Nineteen questions about a small protein on a cyclase helix

The target is a polyketide cyclase from Rhizobiaceae, possibly one domain of a longer protein. The binder is a minibinder of 82 residues. Every structure here is computed, and so is every verdict on binding; nothing has been measured.

Target sequence: MSKSYVAVYTATLAASPERIWSVVRDFAALASWNPIAHESRLLADGERELVTTDGTTVRELLISSDDGARHLTYQMVTFPIPVSEQTNQIQVRPGVSADEASIRFEASFVPVNGVDSEVVMGINLSAFAAASRGLADYLGVALVRASL

Starting binder sequence: MAIWYINLLMALTSEERRRVQEAVRRLQERLPPGSKIVFTPFGAVVVEGPVTEEDIEEVVRELAKALGLSVEEFKKKSMIKQ

Here is the predicted structure of the unmutated complex.
């Protein structure tokens, strides 16, 4: 039985939860804000294809999206990092004021045999850090704080 | 032959990303023949090839310099694994 691991990264932005959610909920528009990709588009029902800035194509499947909870779950269909399974979640929550909110990125992953889970942990955390900065820049707001 | 991952956990600005890219380009020229160093879309600097721990320490020093950090501060804000 393969062991799974969880990476979590939380960023607080000077933006309302509605503004943040309106961007991240658009599954096809990843490349607009996330520096991992320079192109992204919707494929068949629920899948997106993205082209990373180094030219790799990646496919991901949207599992669920809940506007009321401001939560979505998606999983890797192709594996650009050394995992055999990875499911990601995004959760947006109100902050201490109407113009502040947090975004929590979570990856649940199973490393391929022989790969140190800390390698995959680091890859996910650095990707979430980059995504947090990209989102703040796209929205034109401050990244107030971030934590793992 | 080894593969090292230097994962940058700080949310780098566009200018900081540019500095890292520039440092990586210069490091590519200084690493042993057969080595490859890249700054990935995932925010990691990956070093692959016949590199020693001394080579990785030089990579860390140059990345820290590019970001205006001490080596100690850089290591605290990174995950470095083989």
């Amino acid at each position: 039985m393969s062991k799974s691991y969880v990476a979590v990264y939380t960023a607080t932005l000077a933006a309302s939860p509605e503004r943040i959610w309106s961007v991240v909920r658009d599954f096809a528009a990843l490349a607009s804000w996330n520096p991992i990709a320079h192109e992204s588009r919707l494929l068949a029902d629920g899948e997106r294809e993205l082209v990373t800035t180094d030219g790799t194509t990646v496919r991901e499947l949207l599992i669920s999206s809940d506007d009321g909870a401001r939560h979505l779950t998606y999983q890797m269909v192709t594996f650009p990092i050394p995992v055999s399974e990875q499911t990601n979640q995004i959760q947006v929550r109100p902050g201490v004021s109407a113009d502040e909110a947090s975004i929590r990125f979570e990856a649940s992953f199973v490393p391929v045999n022989g790969v140190d889970s800390e390698v995959v942990m680091g890859i996910n955390l650095s990707a979430f850090a980059a995504a947090s900065r990209g989102l703040a820049d796209y929205l034109g707001v401050a990244l107030v704080r971030a934590s793992l | 032959m080894a593969i090292w991952y230097i994962n940058l956990l700080m949310a780098l600005t566009s200018e900081e990303r540019r500095r890292v890219q520039e440092a990586v380009r210069r490091l590519q020229e200084r690493l042993p023949p057969g080595s490859k160093i890249v700054f990935t879309p995932f925010g990691a600097v990956v070093v692959e090839g016949p590199v020693t721990e001394e080579d990785i320490e030089e990579v860390v020093r140059e990345l820290a310099k590019a970001l205006g950090l001490s080596v100690e501060e850089f290591k605290k804000k990174s995950m470095i694994k083989q």

The site centers on a target helix that runs through E118, V119, G122, I123, S126, A130 and R133, bordered by Y9 on a strand and by loop residues such as I36 and T53. It offers a greasy stretch (V119, I123, L125), small residues (G122, A127, A130), an acid at one end (E118) and a base toward the other (R133). In the starting model, binder residues Y5, N7 and L9 lie along this helix, A11 reaches R133, P41 and F42 cover the loops, and M79 and K81 sit near E118. Each design below is compared with the running best, which at first is this starting binder.

What happens when N7D, on the binder's first strand, is combined with P41N, in a loop? Computed binding goes down sharply, and the running best stays as it is. N7 had packed on G122 and I123, with side-chain hydrogen bonds to the backbone of I123 and to S126, while P41 had packed on I36, T52, T53 and D54. With both replacements, the model finds no dependable placement. An acid facing a largely nonpolar patch is a plausible cause, but the pair can't be separated.

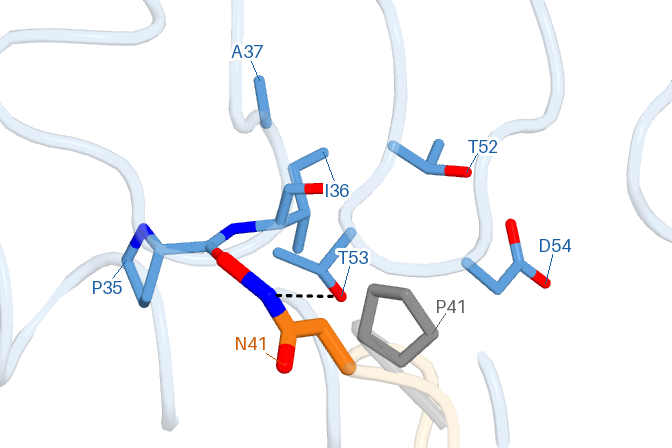
Close-up of P41N near target residues I36, T52, T53 and D54, with the old side chain gray, the new one orange and the target's residues blue. In every panel, a dashed line is a polar contact in that particular model; the text goes by what most predictions agree on, which may be fewer bonds.

K81 lies on the binder's fourth strand, packed on E118. What does K81R do? This design is expected to be a stronger binder, and it becomes the running best. R81 still packs on E118, adds V119, and forms a salt bridge with E118. Both side chains are positive, so the gain probably comes from arginine's larger, flatter charged group engaging the acid more fully.

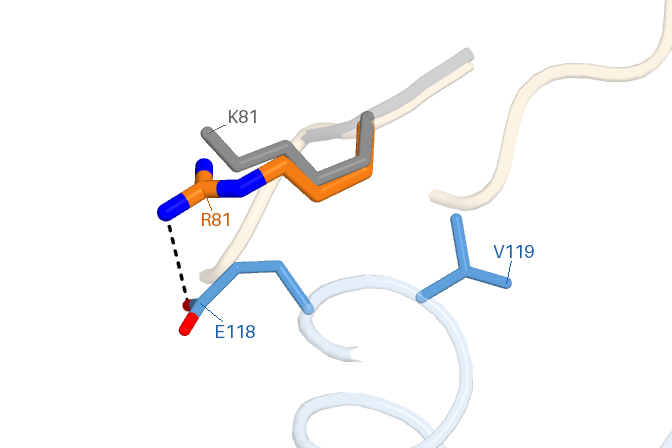
Close-up of K81R beside target residues E118 and V119.

R17 is on the binder's first helix, at the fringe of the site. What follows from R17E? Predicted affinity decreases, and the replacement is dropped. R17 made only a marginal contact with A130, and E17 makes no lasting one. Losing so slight a touch hardly accounts for the drop, so the contacts leave it largely unexplained.

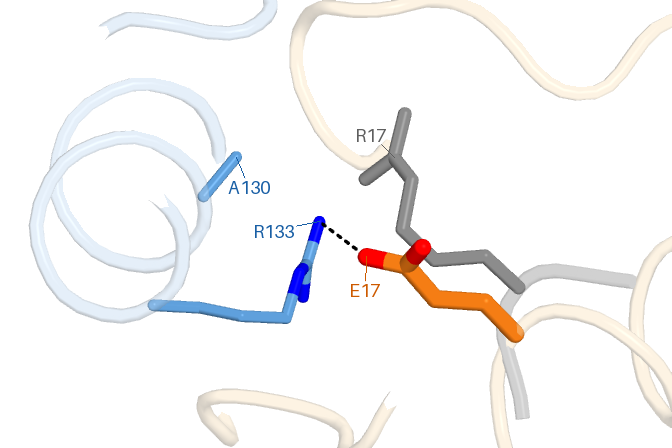
Close-up of R17E near target residues A130 and R133.

Now that position 81 holds arginine, what does R81F do there? Computed binding collapses, and R81 stays. The arginine had packed on E118 and V119 and paired with E118's charge; with phenylalanine, the model no longer settles on a trustworthy pose. The likely reason is that an uncharged ring cannot answer the acid.

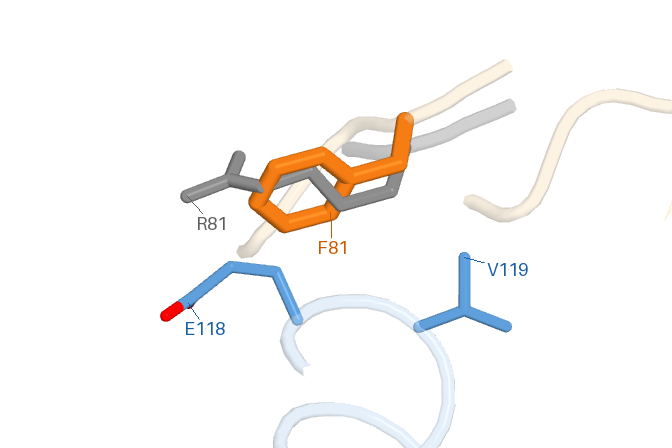
Close-up of R81F beside target residues E118 and V119.

Back on the first strand, what does N7F do in the middle of the interface? Predicted affinity increases, and F7 joins the running best. N7 had packed on G122, I123 and S126 and made two hydrogen bonds. F7 gives up both bonds but keeps those three neighbors and adds V119. A few contacts made by Y5, P41 and F42 also disappear. The inference is that a large nonpolar ring suits this greasy stretch better than a polar amide does.

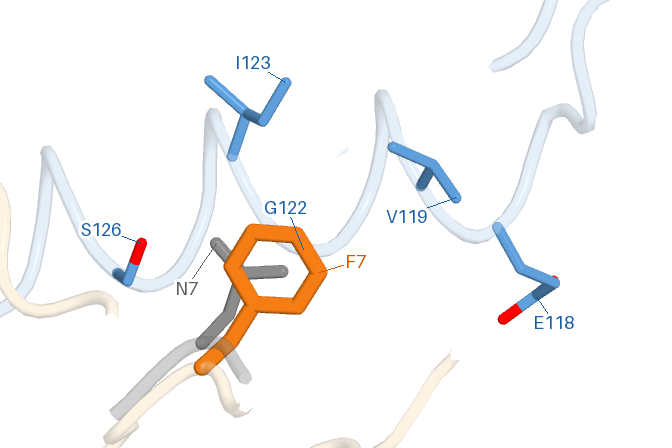
Close-up of N7F among target residues V119, G122, I123 and S126.

L9 sits in the loop just after that strand. How does L9E fare? It is expected to be a far weaker binder, and L9 is kept. The leucine packed on L125, S126 and L148, while its backbone hydrogen-bonded to Y9. With glutamate, no reliable pose is predicted, probably because a charged side chain is poorly suited to a pocket edged by two leucines.

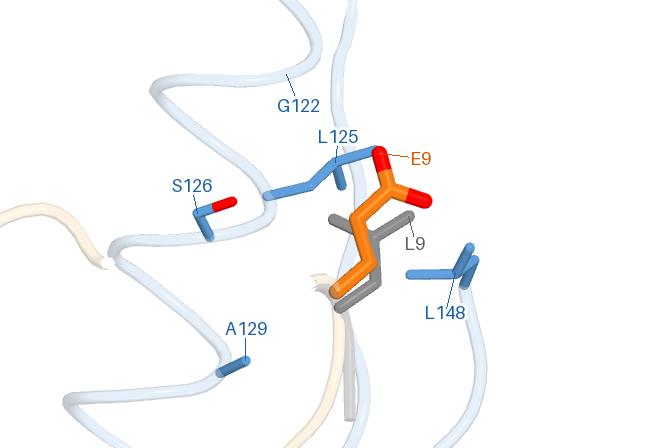
Close-up of L9E near target residues L125, S126 and L148.

What if L12F, in the same loop, is joined by Q82N at the binder's end? Computed binding goes down, and neither replacement is carried forward. Position 12 grazes R133 and position 82 grazes D116, both before and after, while A11 newly packs on R133. These contacts do not explain the loss, nor does the pair show which replacement causes it.

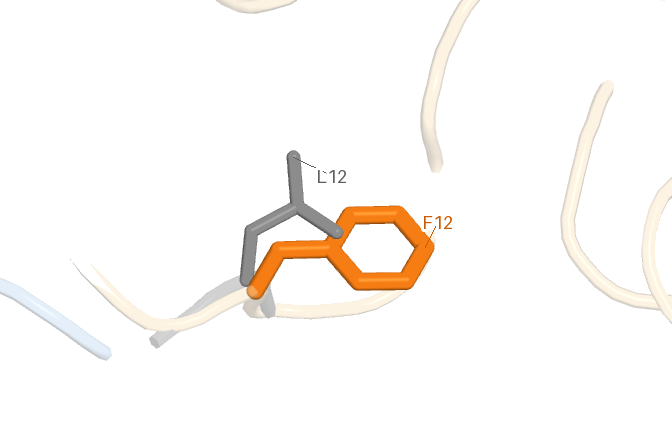
Close-up of L12F, with no target residue near enough to be drawn.

S78 is on the fourth strand, without lasting contact with the target. What does S78T change? Predicted affinity stays about level, and the running best stands. T78 makes no lasting contact either, so a small side chain has simply given way to a slightly larger one away from the interface.

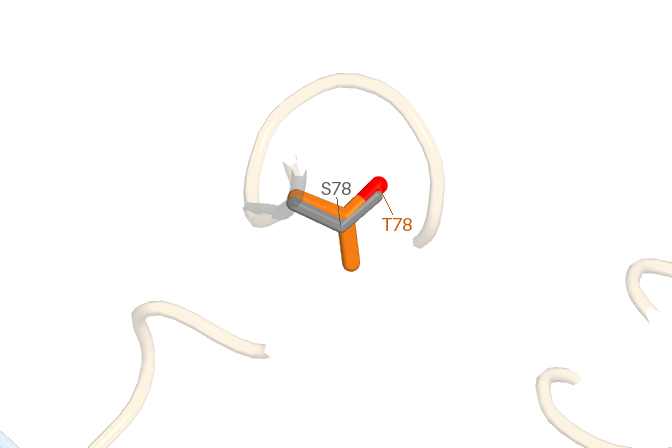
Close-up of S78T, with no target residue near enough to be drawn.

F42, in a loop, lies against the target's small helix residues. What does F42Y do? Computed binding is essentially unchanged, and F42 remains. The backbone hydrogen bonds to S126 and A127 persist, as does packing on A127, while contact with I36 is exchanged for contact with I123. Both residues are aromatic and similar in size, which probably explains the tolerance.

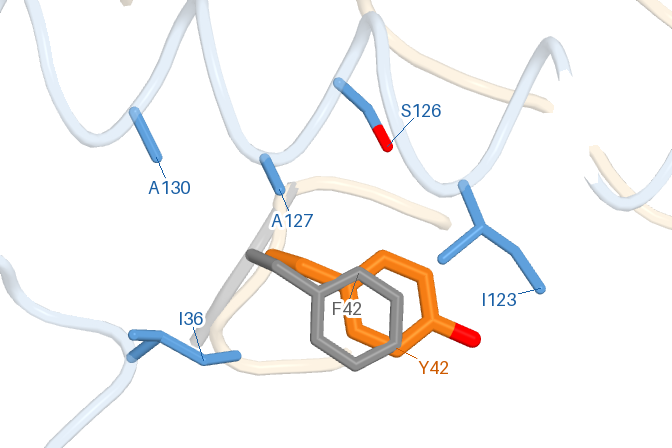
Close-up of F42Y near target residues I36, I123, S126 and A127.

Position 12 grazes the positively charged R133. What does L12D do? The prediction turns much weaker, and L12 stays. The model offers no dependable pose. Opposite charges might have been expected to help here, so the one slight contact with R133 does not explain this result.

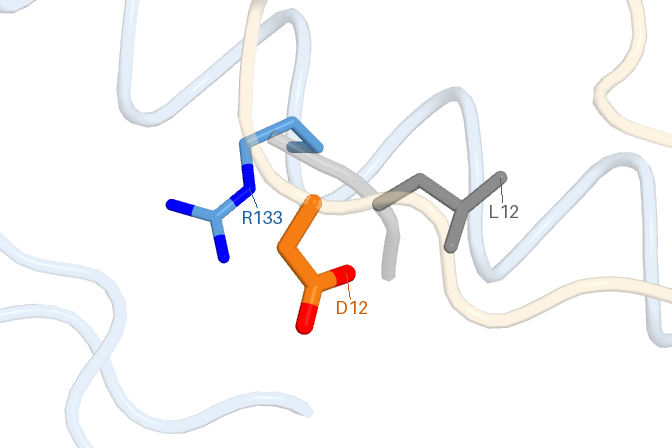
Close-up of L12D, laid onto the earlier design's pose, with target residue R133.

Y5 begins the row of first-strand residues facing the helix and packs on V119. What does Y5N do? Predicted affinity holds about steady, and the running best is unchanged. N5 only grazes V119, so most of that packing is lost at no clear predicted cost. The tyrosine's contact seems to contribute little.

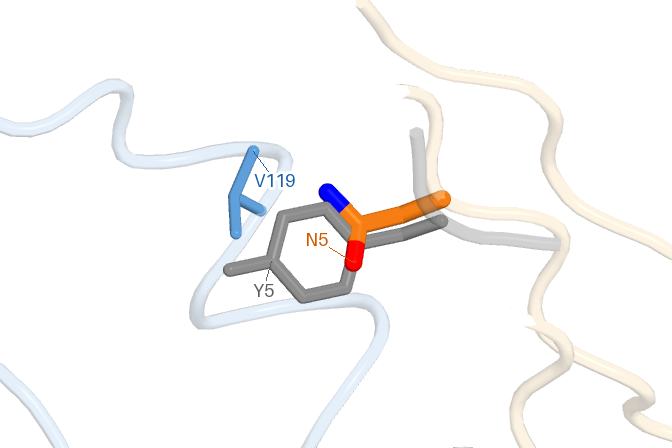
Close-up of Y5N beside target residue V119.

A11 is a small loop residue whose backbone hydrogen-bonds to R133. What happens with A11R? Computed binding falls steeply, and alanine is kept. No reliable pose remains. Arginine is much bulkier and brings a second positive charge close to R133; either property, or both, may be to blame.

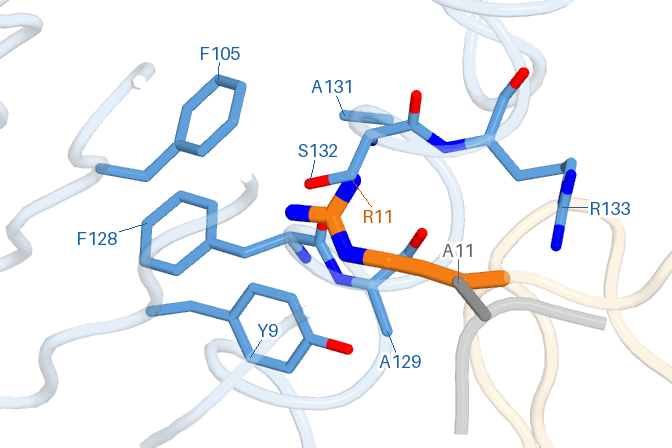
Close-up of A11R, laid onto the earlier design's pose, with target residues including Y9, A129 and R133.

What does L12F do on its own, without Q82N? It is expected to be a weaker binder, so L12 stays. As in the paired design, F12 merely grazes R133 and A11 gains packing on it. The phenylalanine is therefore enough to produce a drop without Q82N, although the contacts still don't say why.

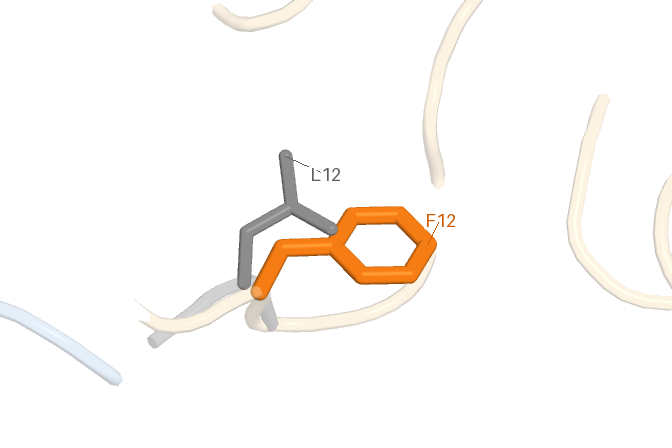
Close-up of L12F alone, with no target residue near enough to be drawn.

What comes of S14A on the first helix together with E73D on the third? Predicted affinity is about the same, and the running best carries on. S14 had only grazed D137, and A14 loses even that; position 73 has no lasting target contact in either form. Little at the interface was at stake.

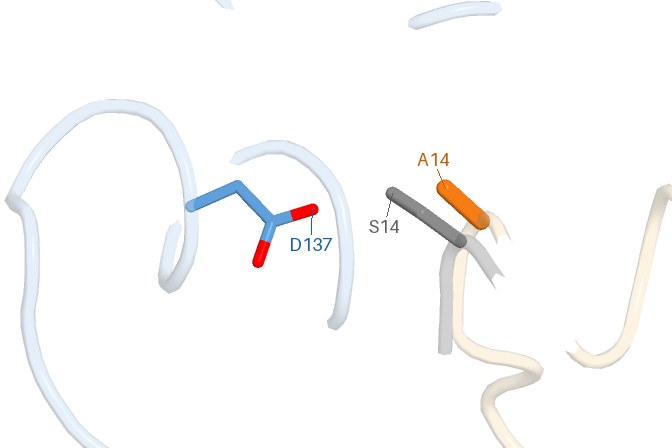
Close-up of S14A near target residue D137.

L9 packs between L125 and L148. What does L9F do? Computed binding neither rises nor falls noticeably, and L9 is retained. F9 keeps the backbone hydrogen bond to Y9 and the old packing, and adds G122. Meanwhile R81's salt bridge moves from E118 to D116. The pocket apparently accepts either nonpolar side chain.

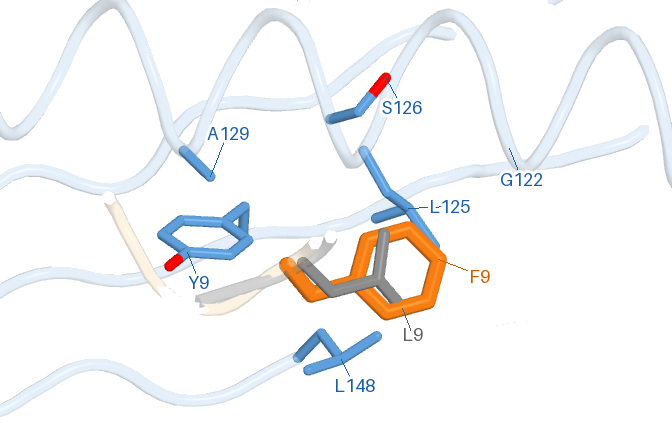
Close-up of L9F among target residues Y9, G122, L125, S126 and L148.

And S14G, which removes the side chain at position 14 altogether? Predicted affinity again stays level, with no change to the running best. The faint contact with D137 vanishes, as it did with alanine, which suggests that serine's side chain matters little here.

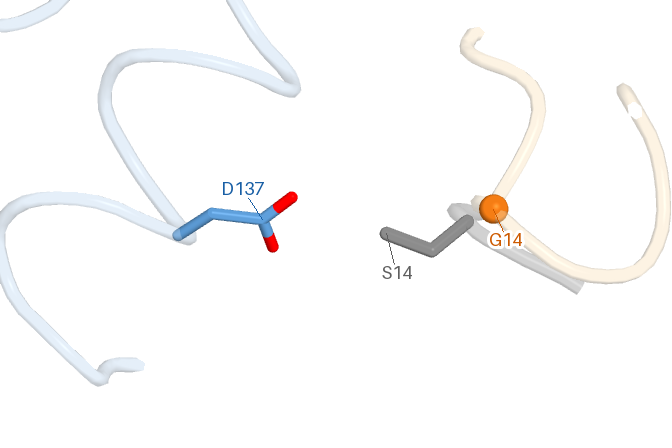
Close-up of S14G near target residue D137.

What if L9G and R81A are made together, cutting back two contact residues? The design is expected to be a much weaker binder, and both originals stay. L9 had packed on L125, S126 and L148, and R81 had packed on E118 and paired with its charge. No trustworthy pose survives. Lost nonpolar surface and lost charge could each contribute, and this pair cannot divide the blame.

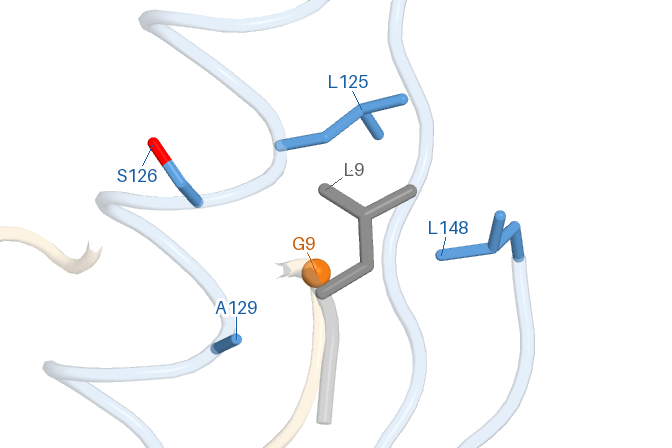
Close-up of L9G, laid onto the earlier design's pose, with target residues L125, S126 and L148.

T40 and G43 lie on the second and third strands. What do T40N and G43Q do together? Predicted affinity increases, and both enter the running best. Position 40 has no lasting target contact before or after. G43 had only grazed S126, whereas Q43 packs on S126 and A130. The added side chain at 43 is the likelier source of the gain, but the two were not tested apart.

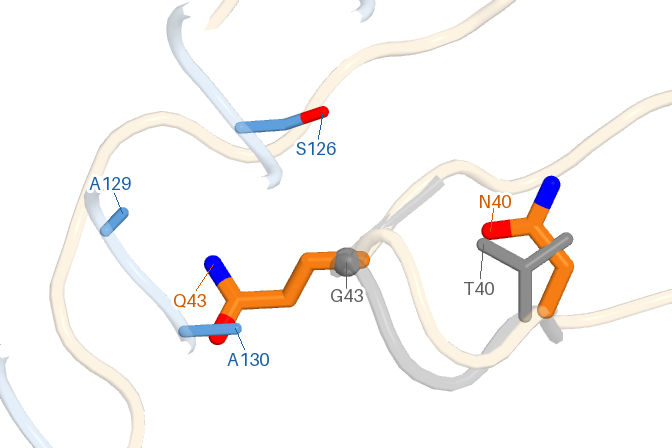
Close-up of G43Q and T40N near target residues S126, A129 and A130.

What do L8V and A11L do as a pair? Computed binding goes down sharply, and neither is kept. V8 grazes S126 and A129 just as L8 did. L11 keeps L143 and gains packing on Y9, A129 and A146, but the backbone hydrogen bond to R133 is gone, and P41 loses T53. More contacts do not mean a better design here. The lost hydrogen bond may matter, though the pair leaves that open.

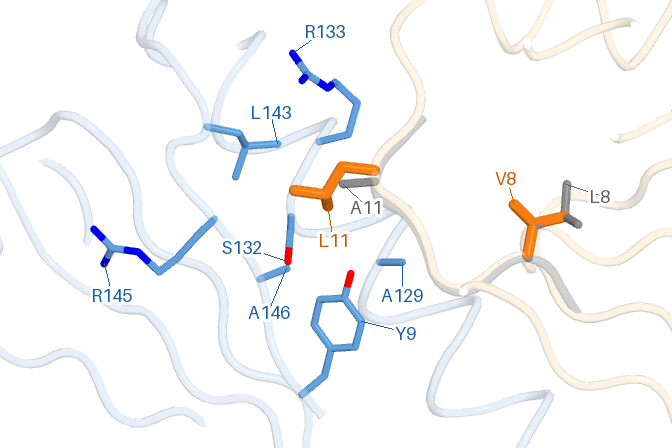
Close-up of A11L and L8V near target residues Y9, A129, R133, L143 and A146.

The best design overall therefore carries K81R, N7F, T40N and G43Q, and it is predicted to bind far better than the starting binder.

Best design sequence: MAIWYIFLLMALTSEERRRVQEAVRRLQERLPPGSKIVFNPFQAVVVEGPVTEEDIEEVVRELAKALGLSVEEFKKKSMIRQ

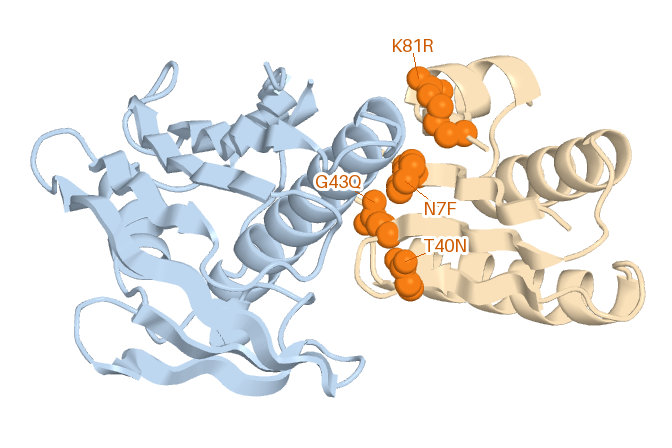
The whole final complex, with the target pale blue, the binder pale orange, and the side chains that differ from the start as orange spheres.

What does this target want from a binder? The predictions favor a nonpolar row against the helix, with a charge at its acidic end. Position 7 favors a large aromatic side chain over V119, G122 and I123; asparagine ranks lower, and aspartate fared badly, though only alongside P41N. Position 9 wants a nonpolar side chain, leucine or phenylalanine, and not glutamate; glycine failed only in company with R81A. Position 81 wants a positive charge facing E118, with arginine ahead of lysine and phenylalanine strongly disfavored.

Position 42 accepts either phenylalanine or tyrosine. Position 11 is best left as alanine, since arginine was sharply worse and leucine was too, in a pair. Leucine is also the best residue seen at position 12, for reasons the contacts do not reveal. Glutamine at 43 looks useful over S126 and A130, with the credit still shared with T40N. Positions 5, 14 and 78 tolerate the changes tried, so they offer room for other needs. Above all, the predictions advise against putting an acid at position 9 or 12, losing the positive charge at 81, or judging a design by its number of contacts alone.